Interviewer: What surface does this nanobody cover?

Designer: A helix and neighbouring strand of the ribosomal subunit interface protein from Flavobacteriales. All structures and binding effects here are computed predictions, not experimental findings.

Interviewer: The target sequence is: MNYQIQSIHFSLNKKLKFLINKKINKLLSINERINSVSVYMKIEKKSTFNNKLIEIKLNAPNFKFFAKKQANSFEKSVDLVFRALRKQILKIK

The starting nanobody, numbered sequentially, is: DVQLVESGGGLVQAGGSLRLSCAASGFTLGLYIMYWGRQAPGKGREWVSGIGNVFAGTYYADSVKGRFTISRDNAKNTLYLQMNNLKPEDTALYYCARAVGGDADLGYWGQGTQVTVSS

The two are predicted to dock like this:
């Protein structure tokens, strides 16, 4: 299996799951050599703001891409991670 | 080279069942959002069903919900559409597609497999 998904003790709503799927699909369409995806999501309990953490790792045969971001919502954190990973993937052209 | 090859279509009586297959090559199917679409004679393409990548939720058009089931076998790199209780209005060319982003109408798709439902 080429996916690893980890989330800590909270339910993800359907809209957020679809958003994550869509963003990952876009990244993979940029570089079709990517062959594994790891997604880690967490609510950081030490804070009541900027506590929605997302970490994504992408692997390809000679490359690894990684970003970790947190924000006030998972939707914003996903957007931040997506932009960071897209920048990394595009740099190896 | 990305390739999608549909199969399993045919002629079936109303109320019958068919299982469509979509064999993928050139990419890992399970990493992408995949969908089934169809095109009836004289009509545009219609989105039928989709399956997510990271979160493998399944989605269906209202016209097929409860009758069709999308699935995939990552070991075989193959997408499936189980179609039950078929109706004449299900008659169409059925095709699978690899979505771009989440958009159902862009990306790579196959040539399709014909499904004809007689009354």

Each mutant faces the incumbent, the best design so far. Would changing the binder's Ile33 to Thr and Gly52 to Ala improve our hit?

Designer: No, a predicted setback. Ile33 in CDR1 rests against target Asn21 and Asn25, while Gly52 in CDR2 grazes Asn21. The mutant has no reliable pose, and neither change can be blamed alone.

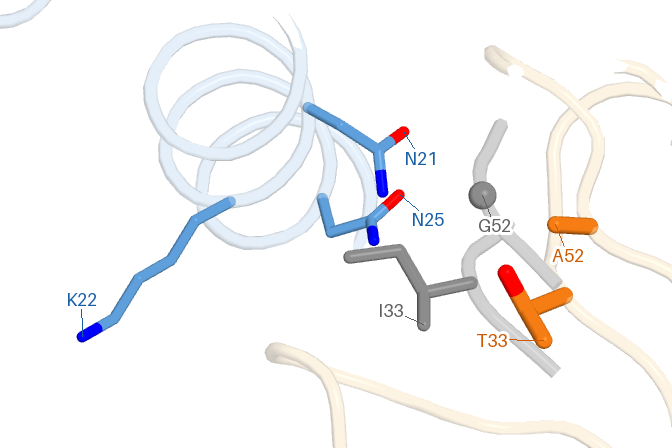
Ile33 to Thr and Gly52 to Ala, old side chains gray and new orange, with target Asn21 and Asn25 in blue. Here and below, any dashes link polar atoms that lie close in one sampled model; the text counts only contacts that most of the models share.

Interviewer: Should I expect Leu31 to His to leave binding intact?

Designer: Expect it to get far worse. Leu31 in CDR1 lies against target Tyr3 and Asn35, its backbone hydrogen-bonding to Tyr3. Polar histidine may fit this arrangement poorly, though its placement is uncertain.

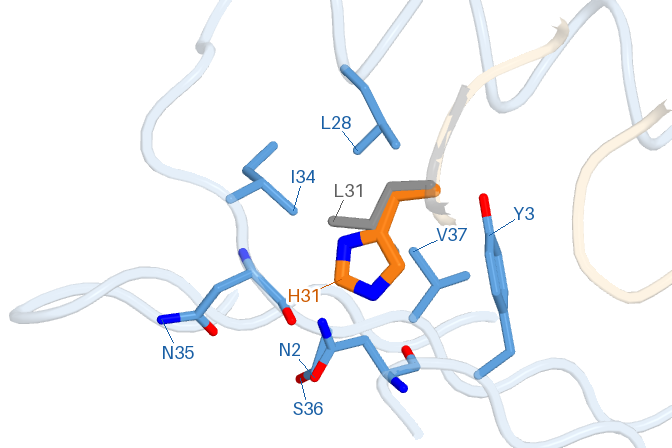
Leu31 to His, overlaid on the incumbent's pose near target Tyr3 and Asn35.

Interviewer: Does combining Leu31 to Tyr, Ile33 to Trp and Val100 to Ala improve or worsen binding?

Designer: It greatly worsens predicted binding, leaving no dependable pose. Two larger rings may crowd CDR1, but Val100 in CDR3, which brushes target Asn25, changes too.

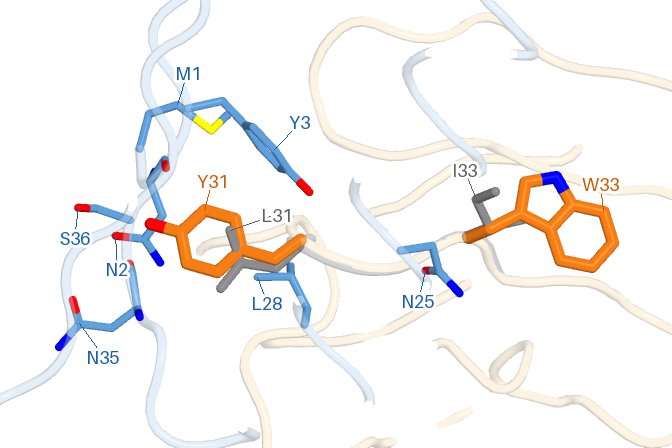
Leu31 to Tyr and Ile33 to Trp, overlaid near target Tyr3, Asn25 and Asn35.

Interviewer: How does Arg98 to Asn look?

Designer: Poor; modelled binding deteriorates. Arg98 in CDR3 forms a salt bridge with target Glu32. The new pose is uncertain, but neutral asparagine cannot supply that charge pairing.

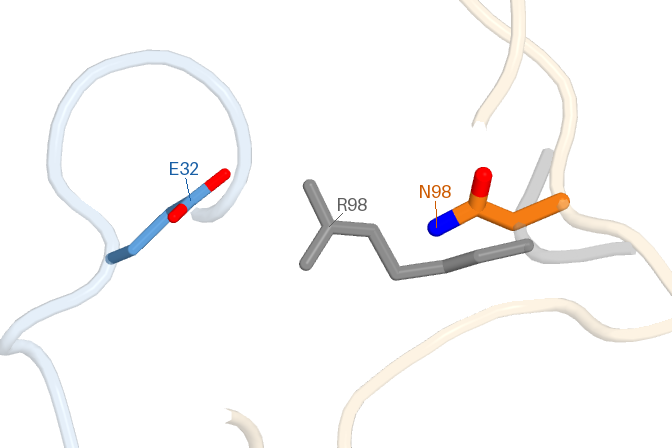
Arg98 to Asn, overlaid near target Glu32.

Interviewer: Would Ile33 to Asn be preferred over the incumbent?

Designer: No, the incumbent is predicted to bind far better. The mutant cannot be placed reliably, perhaps because an amide poorly replaces isoleucine's nonpolar surface against target Asn21 and Asn25.

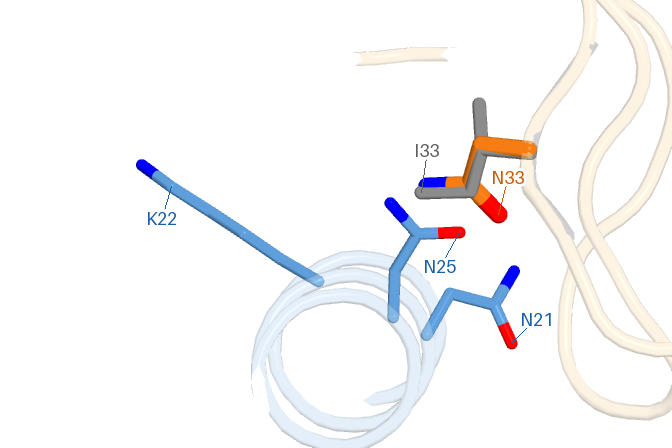
Ile33 to Asn, overlaid near target Asn21 and Asn25.

Interviewer: With Thr28 to Arg, does the binder hold on differently?

Designer: Yes, it is predicted to hold better, and becomes the incumbent. Thr28 in CDR1 has no lasting contact, whereas arginine hydrogen-bonds to the backbone of target Asn35, probably thanks to its reach.

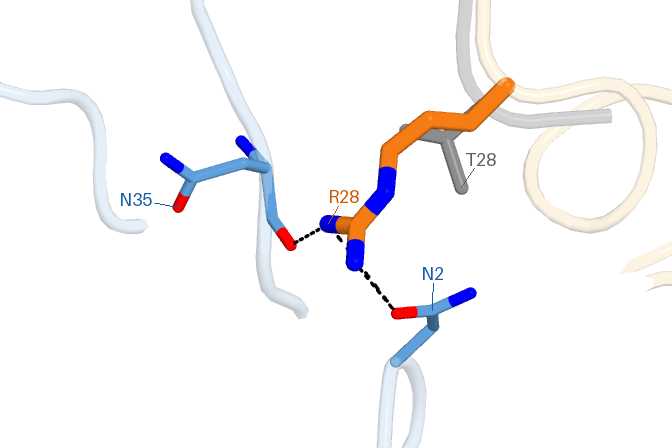
Thr28 to Arg, with target Asn2 and Asn35.

Interviewer: Would swapping in Tyr32 to His improve our hit?

Designer: No, a large predicted setback. Tyr32 in CDR1 leans on target Leu28 and hydrogen-bonds to its backbone. Histidine may be too short to do both, though its pose is unresolved.

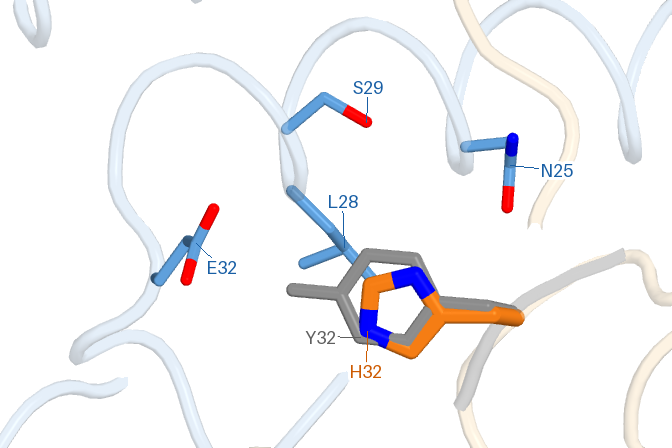
Tyr32 to His, overlaid near target Leu28.

Interviewer: Should Gly52 to Leu with Gly101 to Asp alter binding?

Designer: Yes, for the better in the prediction, and both carry forward. Leu52 covers target Phe18 and Asn21, where glycine only skimmed Asn21, plausibly burying nonpolar surface. In CDR3, position 101 trades a backbone hydrogen bond to target Asn25 for contact with Lys26. The pose shifts: binder Asn53 gains hydrogen bonds to target Tyr3 and Asn21, while binder Leu31 and Tyr32 leave target Asn35 and Leu28, respectively.

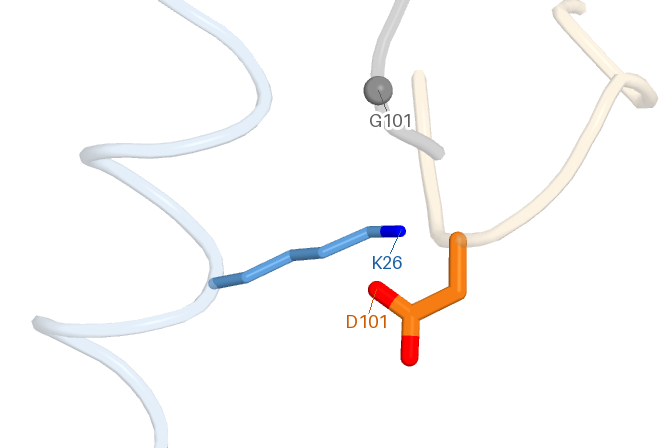
Gly101 to Asp near target Lys26, with the old binder overlaid on the new pose.

Interviewer: Does Tyr32 to Asn with Leu52 to Ser help or hurt?

Designer: It hurts predicted binding badly, with no trustworthy pose. Tyr32 now only grazes target Asn25, so losing leucine's contact with target Phe18 and Asn21 seems the likelier cause, though the changes are not separated.

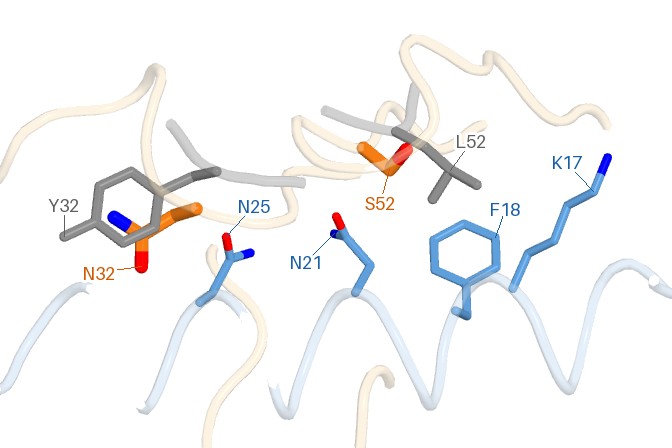
Leu52 to Ser and Tyr32 to Asn, with target Phe18, Asn21 and Asn25.

Interviewer: How does Gly57 to Thr look?

Designer: Promising: computed binding improves, and the change stays. Glycine had no steady partner, but threonine nestles against target Lys14 and Lys17, perhaps steadying CDR2. Binder Thr58 and Tyr59 gain hydrogen bonds with that Lys14, and binder Leu52 reaches Lys17, although Tyr59 leaves target Phe18 and binder Asn53 loses its backbone bond to target Asn21.

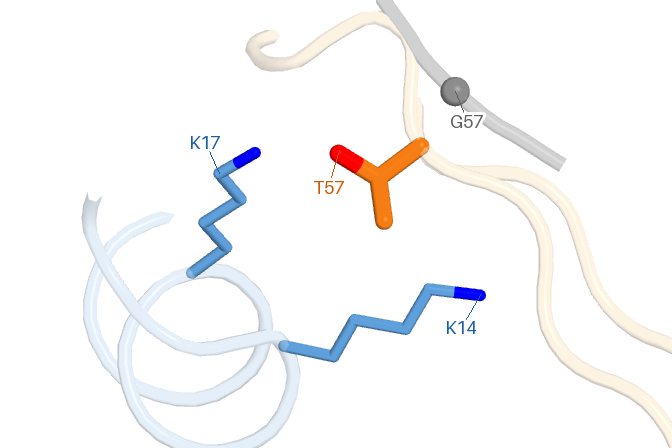
Gly57 to Thr, with target Lys14 and Lys17.

Interviewer: Would a mutant with Gly30 to Ser, Leu31 to His and Tyr32 to His be preferred?

Designer: Yes, it is predicted to bind better and becomes the incumbent. Ser30's backbone hydrogen-bonds to target Tyr3, which glycine merely brushed. His31 keeps leucine's contact with target Met1, His32 just reaches target Asn25, and binder Asn53 regains its backbone bond. No change earns sole credit. Each histidine hurt earlier, so the shifted pose may have relaxed the demands on these positions.

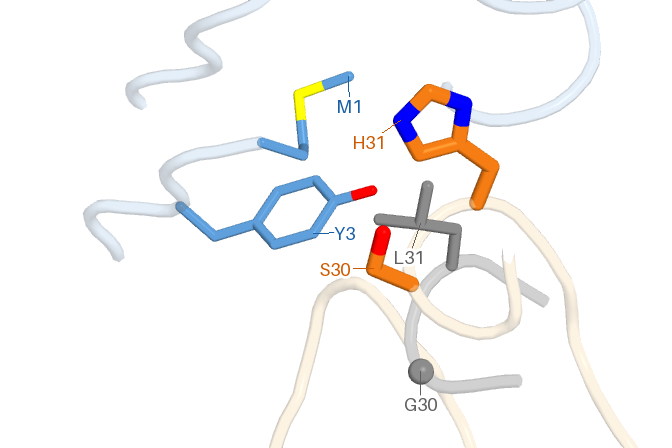
Leu31 to His and Gly30 to Ser, with target Met1 and Tyr3.

Interviewer: With His31 to Leu, Leu52 to Gly and Asp101 to Asn, does it hold on differently?

Designer: Yes, it loses much of its predicted hold. Leu31 meets target Tyr3 instead of Met1, and Asn101 settles against target Lys26. However, Gly52 gives up target Lys17 and Phe18, and binder Asn53 loses hydrogen bonds. Those losses may outweigh even the returning salt bridge from binder Arg98.

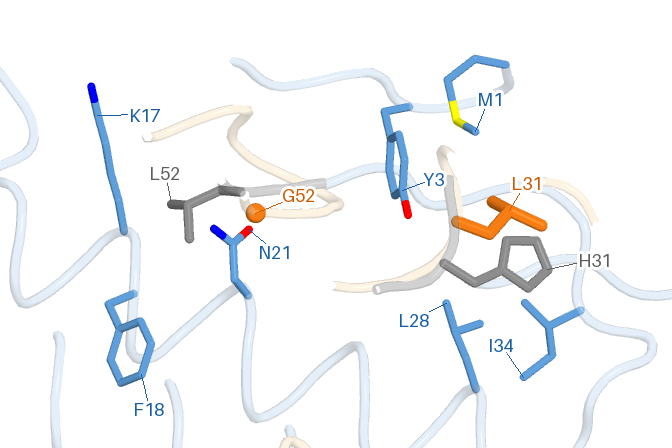
His31 to Leu and Leu52 to Gly, with target Met1, Tyr3, Phe18 and Asn21.

Interviewer: Would Tyr35 to Trp, Val54 to Ser and Phe55 to Tyr improve our hit?

Designer: No, a severe predicted setback, without a reliable pose. Binder Tyr35 only skims target Phe18, but Val54 meets target Tyr3, Asn21 and Ile24, and Phe55 sits among target residues including Ile5, Leu12, Ile20 and Met41. Hydroxyls may be costly in such greasy surroundings, though no change is isolated.

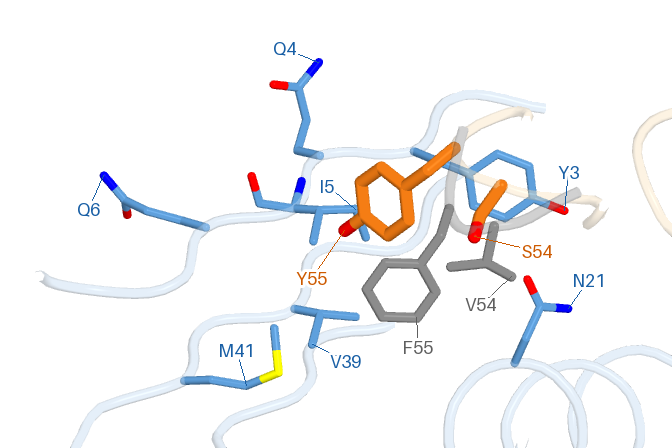
Phe55 to Tyr and Val54 to Ser, overlaid near target Tyr3, Ile5 and Met41.

Interviewer: Should I expect Val100 to Gly to leave binding intact?

Designer: Yes, predicted binding is about the same, so the incumbent stays. Valine has no persistent contact, and glycine just brushes target Lys22. Binder His31 gains target Leu28, perhaps offsetting contacts lost by binder Thr57 and Thr58.

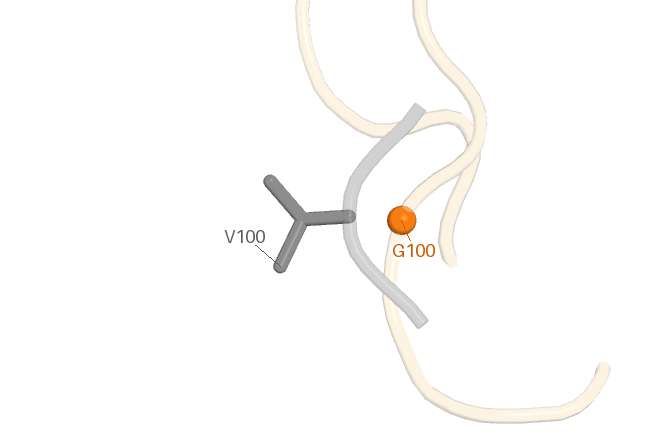
Val100 to Gly, with no target residue close enough to draw.

Interviewer: Does Ala99 to Pro with Leu106 to Arg improve or worsen binding?

Designer: Neither; the prediction looks neutral, and the pair is not kept. These CDR3 positions make no steady target contact before or after.

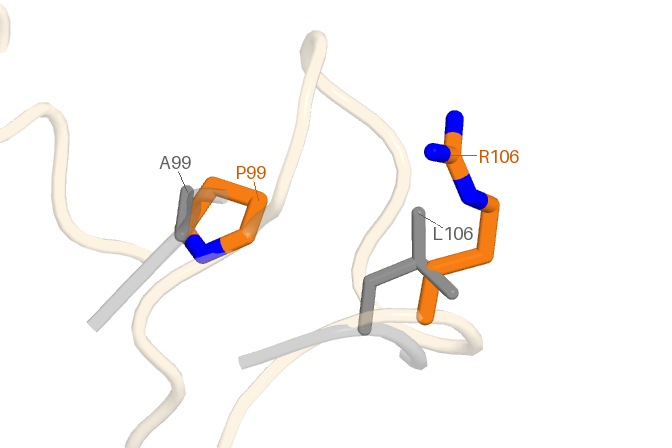
Ala99 to Pro and Leu106 to Arg, with no target residue near enough to show.

Interviewer: How does Tyr59 to Val look?

Designer: Poor; expected binding declines. Valine touches target Lys14 and Phe18 but lacks the hydroxyl to bond with Lys14's backbone as tyrosine does. Binder Thr57 and Thr58 also lose that lysine, suggesting this end of CDR2 loosens.

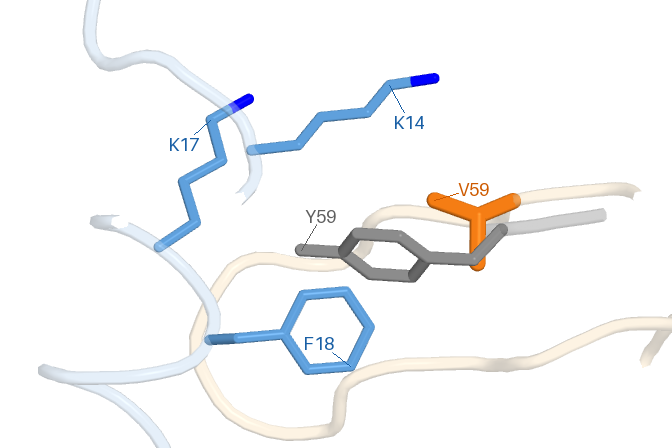
Tyr59 to Val, with target Lys14, Lys17 and Phe18.

Interviewer: Would Leu52 to Gly alone be preferred?

Designer: No, the incumbent is predicted to bind far better. Leucine spans target Lys17, Phe18 and Asn21, while glycine scarcely reaches Asn21. Binder Tyr59 picks up target Phe18, apparently without compensating. This isolates leucine's contribution, probably filling space against the helix.

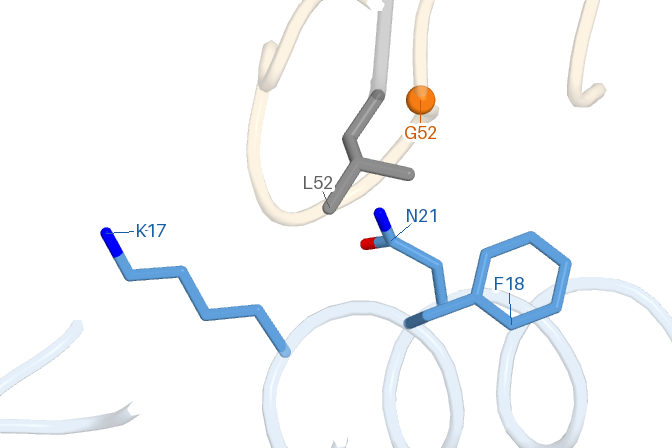
Leu52 to Gly, with target Lys17, Phe18 and Asn21.

Interviewer: Which design is best overall?

Designer: The one carrying Thr28 to Arg, Gly30 to Ser, Leu31 to His, Tyr32 to His, Gly52 to Leu, Gly57 to Thr and Gly101 to Asp. It has a confidently modelled interface and is predicted to bind far better than the start.

Its sequence is: DVQLVESGGGLVQAGGSLRLSCAASGFRLSHHIMYWGRQAPGKGREWVSGILNVFATTYYADSVKGRFTISRDNAKNTLYLQMNNLKPEDTALYYCARAVDGDADLGYWGQGTQVTVSS

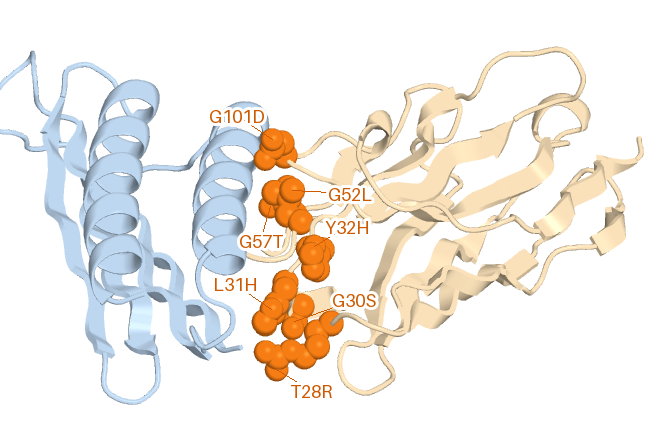
The final complex, target pale blue and binder pale orange, with side chains that differ from the start as orange spheres.

Interviewer: What does this target want from a binder?

Designer: The predictions favor an interface carried by CDR2. Nonpolar Leu52, alongside CDR1's Ile33, covers target Phe18 and Asn21, while Val54 and Phe55 occupy the hydrophobic patch between helix and strands. Polar Asn53 hydrogen-bonds to target Tyr3, Asn21 and Asn25, and Thr57, Thr58's backbone and Tyr59 hold target Lys14.

What binder positions 31 and 32 tolerate appears to depend on the pose, and the changes at 99, 100 and 106 offer the final design nothing. The predictions favor avoiding glycine at 52, valine at 59, small polar side chains at 33 and, less certainly, hydroxyls at 54 and 55.